Fitting a minibinder to the ribonuclease P protein

A phenylalanine sits on one helix of the ribonuclease P protein component from Terrabacteria, part of a small aromatic patch in a surface rich in lysine and arginine. This protein is the target, and the binder is a helical chain of 94 residues. All structures and effects here come from comparing computed models, and none is measured.

Target: MLEKKNRLLKRKEFSYVFHRGKRFSTKLVVLNYTPTKLPQFRVGFSVSKKIGKAVIRNKVKRRMREIVRSLKNQINDQYNYVFVARAGIEVASYDEIKQSIVYCLEKCGLTKKEPN

Starting binder: MSKFEEIYEEIMDKMADGNLGDAEKKELSRKYGAKLLEKGKELLRRRGLDADEIFEFLDGPEDAEVLFMVLSFIAEEEDDDDSFVAELDEILED

The two are predicted to dock like this:
Amino acid sequence: MLEKKNRLLKRKEFSYVFHRGKRFSTKLVVLNYTPTKLPQFRVGFSVSKKIGKAVIRNKVKRRMREIVRSLKNQINDQYNYVFVARAGIEVASYDEIKQSIVYCLEKCGLTKKEPN
Amino acid sequence: MSKFEEIYEEIMDKMADGNLGDAEKKELSRKYGAKLLEKGKELLRRRGLDADEIFEFLDGPEDAEVLFMVLSFIAEEEDDDDSFVAELDEILED
């Protein structure tokens, strides 16, 4: 489970990232990111109503949360992130979604270089 | 599919394809920016939300694509019966 300290919680925090952040898009997700002065990153997830009913949207959001949790030690701590799901994500596999998220982070230079 | 959701999808597709340039953003803002900013805030207040806090970082109607993103996020959290999106559609049809 992704810890509360790594989660965006307030609507204004999402609005800030949408407004001031840089964007990178893939087939399955749009990544928005902006610098933070916090000691660790925060991440939020958005799954619009067009993706499906609440059950479907919550499933997609949970999968993205689990993927980011699995990558926590590889994600650059100097940014906050919002991942926005695109249409098609509801029928994508876990691995396809993970590959999309990893691709966004790598292409934007948002991964740590030194594994433990 | 609602008009709001259709336009949101077009924005996301253009963004993904690299086709959401200054001309496209200007047209979105000309058609929808002031209406969404003004009437979107009123809608949020009627729903008991703090519109001034939510839109604190939006300087005006020129950021219409961001207005769509923020309002879609609110609908995602608050709109169990699709009434929020229906009101957004009424705003857009003017």

At the outset, binder helix 4 lies across the target's Phe14 and Phe18, with its acidic end near Arg11 and Lys61. Helix 3 follows Arg11, Lys12 and Ser15, while helix 1 reaches the strand residues Val30 and Val84. Every swap is made in the binder, and each mutant is compared with the reference, the best design so far.

The first mutant combines L58Y, M69W and D79W. Leu58 rests on the target's His19, Met69 on Phe18 and Arg23, and Asp79 hydrogen-bonds to Lys49 through the backbone. Adding these swaps should make binding far weaker. The model finds no reliable placement, perhaps because the larger rings crowd the interface.

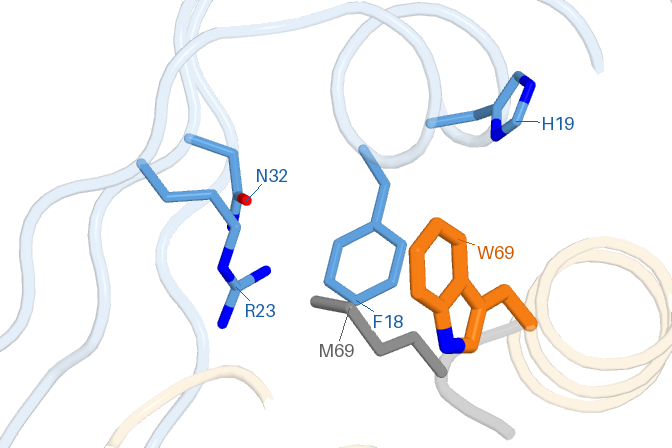
M69W near the target's Phe18, His19 and Arg23, with the old side chain gray, the new one orange and target residues blue. Here and below, any dashes link polar atoms that lie close in one sampled model; the text counts only contacts that most of the models share.

E9K reverses the charge of a helix 1 residue lying against the target's Lys50. In this mutant the predicted interaction is strengthened, and it becomes the reference. Lys9 still lies against Lys50, while binder Glu5 gains contact with Lys50, Tyr8 with Ser48, and Glu56 forms a salt bridge with Lys12. Pairing two lysines hardly explains the gain, which may come from small adjustments elsewhere.

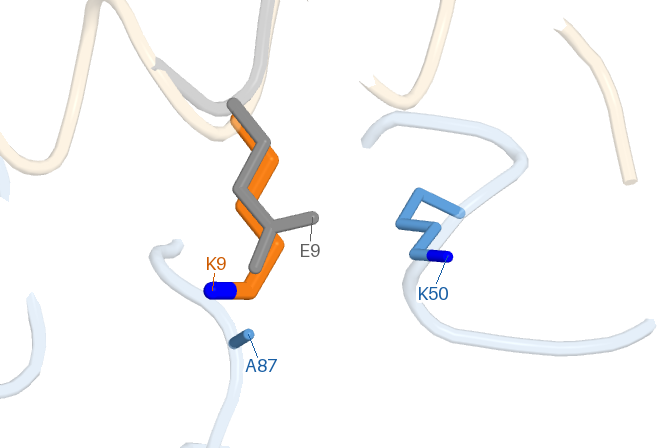
E9K with the target's Lys50 and Ala87.

Next come E6Y, E76I and E78Y. Glu6 has no steady partner, Glu78 pairs with the target's Arg11, and Glu76 hydrogen-bonds to Ser46 and the Val47 backbone while pairing with Lys61. As a binder, this mutant is expected to be far inferior to the reference. No dependable complex emerges. Isoleucine cannot make the polar bonds of Glu76, a plausible cause, though three acids disappear together.

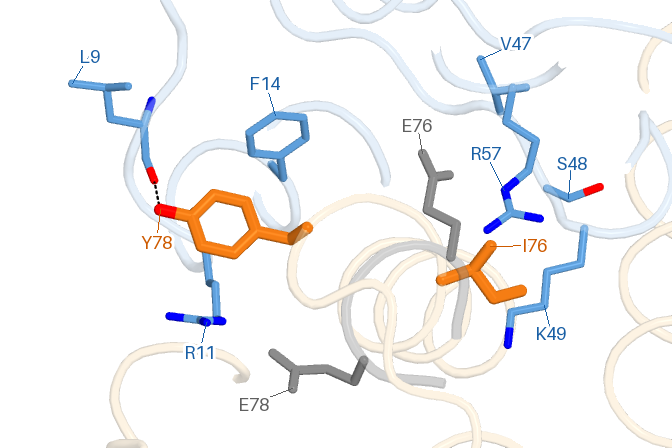
E76I and E78Y near the target's Arg11, Val47 and Arg57.

M12F, L58M and F73V alter hydrophobic contacts. Met12 lies on the target's Val30 and Val84, Leu58 on His19, and Phe73 on Arg11, Phe14, Phe18 and Ser46. If these swaps are made, binding is likely to be better, so all three are kept. Phe12 extends the packing to Arg86, Met58 stays on His19, and Val73 retains just the two phenylalanines. Binder Ala16 gains a backbone hydrogen bond to Ser25, and Asp17 a salt bridge to Arg86. Helix 1 may now sit better on the strands, but no swap can take sole credit.

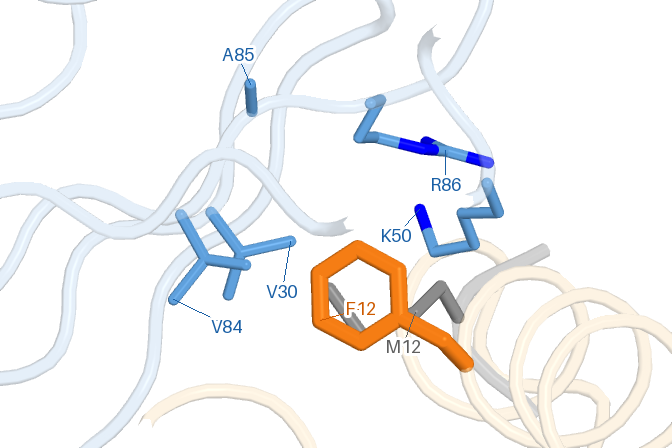
M12F with the target's Val30, Val84 and Arg86.

E76H replaces only the glutamate that links the target's Ser46, Val47 and Lys61. By the model's reckoning, this mutant is a much weaker binder than the reference. Histidine keeps the bond to the Val47 backbone but loses both the Ser46 hydrogen bond and the Lys61 salt bridge. The site appears to need a carboxylate on a long, flexible arm, which a mostly neutral ring cannot imitate.

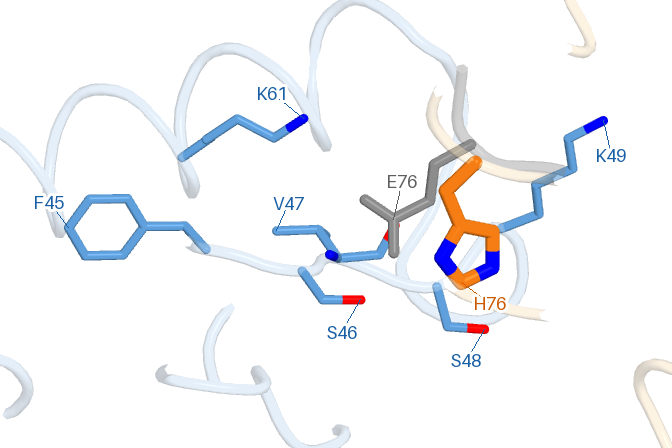
E76H with the target's Ser46, Val47 and Lys61.

Another mutant carries F12K, I54L and F57D. Phe12 covers the target's Val30, Val84 and Arg86, Ile54 meets Arg11 and Ser15, and Phe57 lies on Tyr16 and His19. Together the swaps should weaken binding greatly. The binder's position becomes uncertain. One suspect is Lys12, which would bring a positive charge to two valines and an arginine.

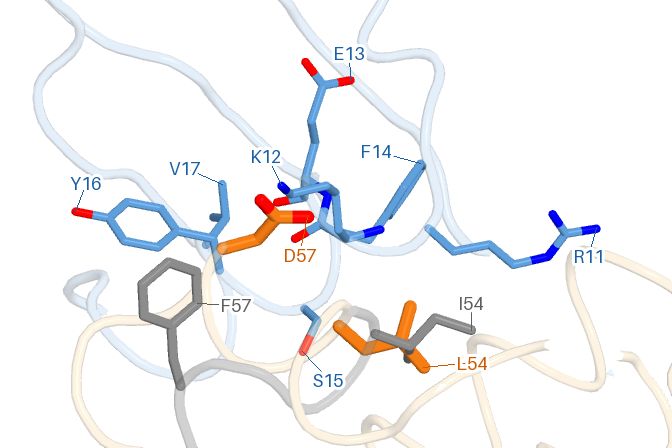
F57D and I54L, laid onto the earlier pose, near the target's Arg11, Ser15 and Tyr16.

F12L, M69V and E76D each shrink a side chain: the ring on the target's strands, the methionine on Phe18, and the glutamate between Ser46 and Lys61. The modelled interaction is severely weakened. Val69 stays on Phe18, but Leu12 reaches only Val84, and helix 1 loses its bonds to Ser25 and Arg86. Asp76 pairs with Arg57 and Lys61 yet misses Ser46. Preserving chemical character seems insufficient when reach is lost.

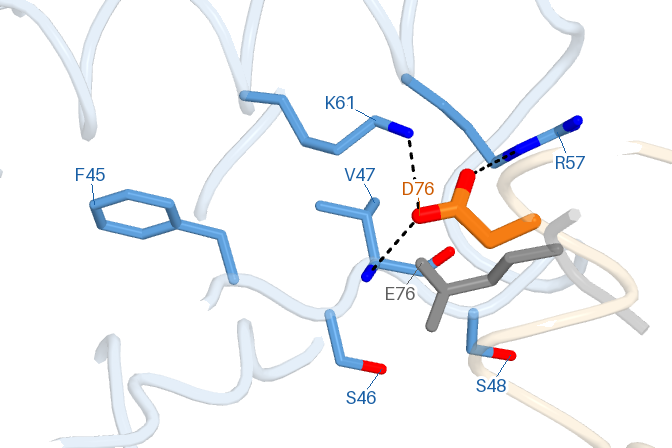
E76D with the target's Ser46, Arg57 and Lys61.

A16E, V66D, A75L and E77D arrive together. Ala16 adjoins the target's Ser25 and Arg86, Val66 sits on Phe18 and His19, Ala75 grazes Lys49, and Glu77 pairs with Arg11. In predicted binding, the mutant falls far below the reference. It has no trustworthy docked position. Burying Asp66 against an aromatic ring could be costly, although the other swaps may contribute.

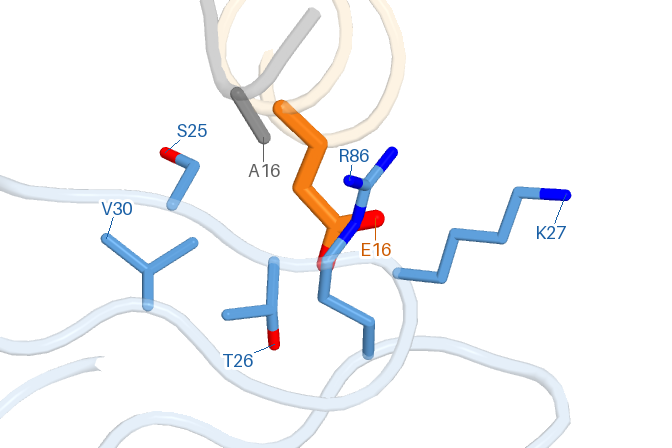
A16E, laid onto the earlier pose, near the target's Ser25, Val30 and Arg86.

A75V, E76K and E77M change consecutive residues of helix 4, whose respective partners include the target's Lys49, Lys61 and Arg11. With these swaps, binding is likely to be much poorer. The model cannot place the binder with confidence. Two salt-bridging acids are gone, and Lys76 would probably be repelled by the basic residues around it.

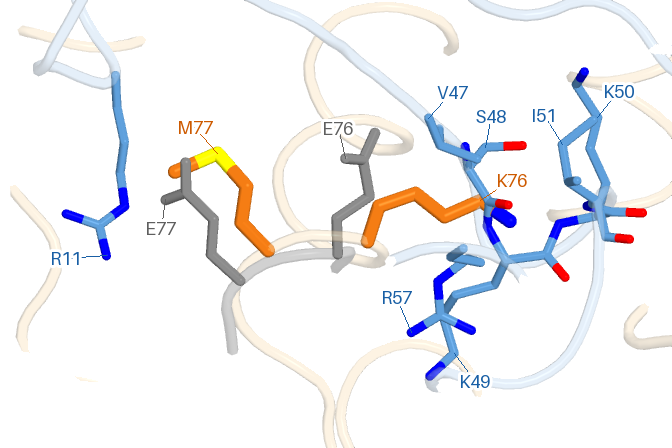
E76K and E77M, laid onto the earlier pose, near the target's Arg11, Val47 and Arg57.

The next mutant has M1R, I74V and V85K. Met1 touches the target's Lys50, Ile74 touches Arg11, and Val85 touches Lys49. The model judges it a far weaker binder than the reference. Arg1 finds no steady partner, and Val74 and Lys85 only brush their old ones. Added positive charge near target lysines, along with thinner packing on Arg11, may account for the drop.

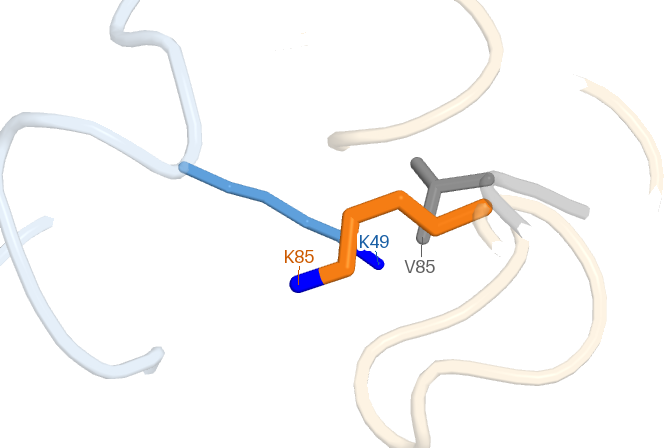
V85K with the target's Lys49.

K9E, K39R and F57D follow. Lys9 lies on the target's Lys50, Lys39 has no steady contact, and Phe57 rests on Tyr16 and His19. Adding this set should tighten binding, and it becomes the reference. The restored Glu9 hydrogen-bonds to Ser48 and pairs with Lys50, while binder Glu5 and Asp13 gain salt bridges to Lys49 and Lys50. Arg39 stays clear of the target. Asp57 keeps contact with Tyr16 and bonds to His19 through the backbone, so F57D need not have caused the earlier loss. Extra negative charge plausibly helps, but position 9 has now featured in gains with either charge, so its preference seems to depend on context.

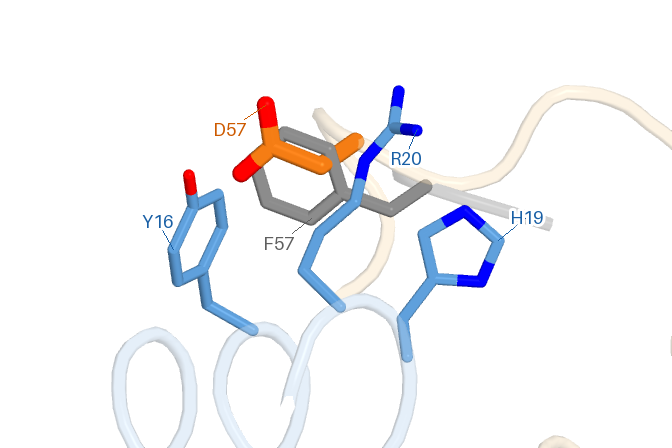
F57D with the target's Tyr16, His19 and Arg20.

Now consider L49K, V66I, V73F and E78D. Leu49 and Glu78 both meet the target's Arg11, Val66 lies on Phe18 and His19, and Val73 on Phe14 and Phe18. In this mutant the computed interaction is weakened. Ile66, Phe73 and Asp78 keep their predecessors' partners, but binder Lys49 puts a positive charge close to Arg11. That repulsion is the most visible liability, though it is not tested alone.

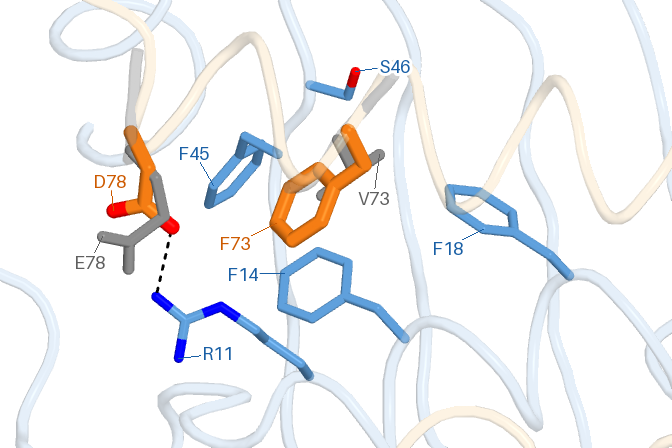
V73F and E78D near the target's Arg11, Phe14 and Phe18.

E9W, D63L and M69E exchange charged and hydrophobic residues. Glu9 engages the target's Ser48 and Lys50, Asp63 skims His19, and Met69 rests on Phe18. The result is expected to bind far less well than the reference. No convincing complex forms in the model. Tryptophan cannot supply the salt bridge, and Glu69 would put a charge against Phe18; either could matter.

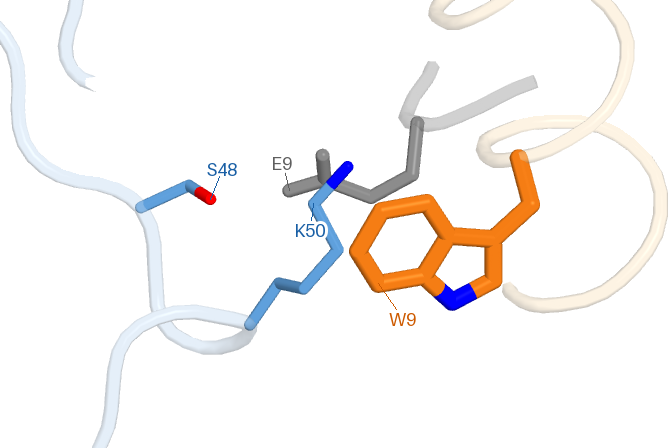
E9W, laid onto the earlier pose, with the target's Ser48 and Lys50.

In L49Y, E76D and D79E, the outgoing residues are a leucine on the target's Arg11, the glutamate bonded to Ser46, Val47 and Lys61, and an aspartate grazing Lys49. If these swaps are made, binding is likely to be poorer. Tyr49 stays on Arg11, and Glu79 has no steady partner. Asp76 forms salt bridges with the target's Lys49, Arg57 and Lys61 but gives up Ser46 and Val47. This suggests that extra charge pairs do not replace glutamate's well-placed hydrogen bonds.

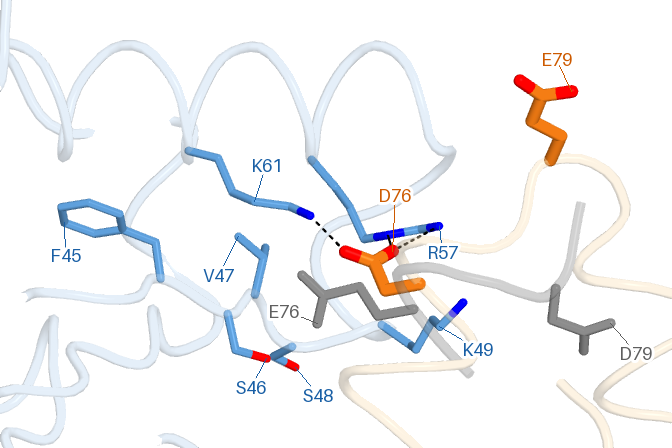
E76D and D79E near the target's Ser46, Lys49, Arg57 and Lys61.

Another set is D13T, N19D, E78Y and D82E. Asp13, Glu78 and Asp82 form salt bridges with the target's Lys50, Arg11 and Lys49 respectively, while Asn19 has no steady partner. By the model's reckoning this mutant is the stronger binder, and it replaces the reference. None of the new residues holds a steady contact, and Glu9 also loses its salt bridge, although binder Asp79 now pairs with Arg57 and Met1 touches Lys50. The contacts do not readily explain the gain, but the lost bridges appear dispensable.

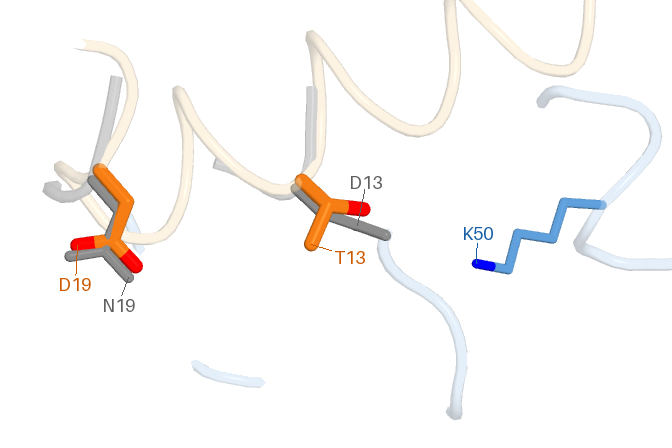
D13T and N19D, shown with the target's Lys50.

V66A trims the helix 4 valine that lies on the target's Phe18 and His19. This swap alone should make binding far weaker. The model no longer settles on a placement. Removing two methyl groups probably leaves a gap against the rings, which isoleucine could still reach in an earlier mutant.

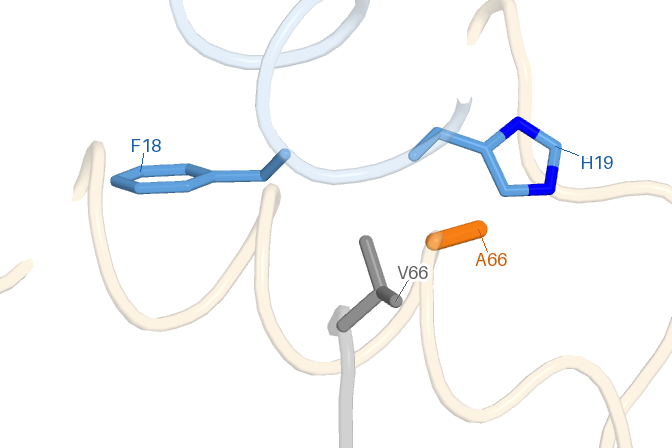
V66A, laid onto the earlier pose, with the target's Phe18 and His19.

The best design is therefore the reference that gained D13T, N19D, E78Y and D82E, and it also carries M12F, K39R, F57D, L58M and F73V. Its interface is modelled with confidence, and it is predicted to bind far better than the starting design.

Final binder: MSKFEEIYEEIFTKMADGDLGDAEKKELSRKYGAKLLERGKELLRRRGLDADEIFEDMDGPEDAEVLFMVLSVIAEEYDDDESFVAELDEILED

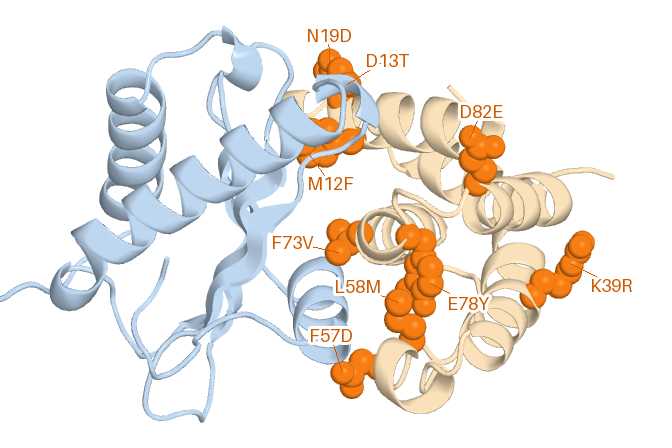
The whole final complex, with the target pale blue, the binder pale orange and the side chains that differ from the start as orange spheres.

The predictions favor a hydrophobic center with precisely placed acids around it. Single swaps give the clearest support to binder Val66, covering the target's Phe18 and His19, and Glu76, which spans Ser46, the Val47 backbone and Lys61. Grouped swaps suggest keeping Phe12 on the target's Val30, Val84 and Arg86, nonpolar residues at binder positions 69 and 73 against Phe18, and Glu77 beside Arg11. Binder position 57 accepts aspartate, and the outer salt bridges from positions 13, 78 and 82 can be spared. The changes to avoid are shrinking Val66, replacing Glu76 even with aspartate, putting charges on the hydrophobic contacts, and, more tentatively, bringing a positive charge close to the target's Arg11.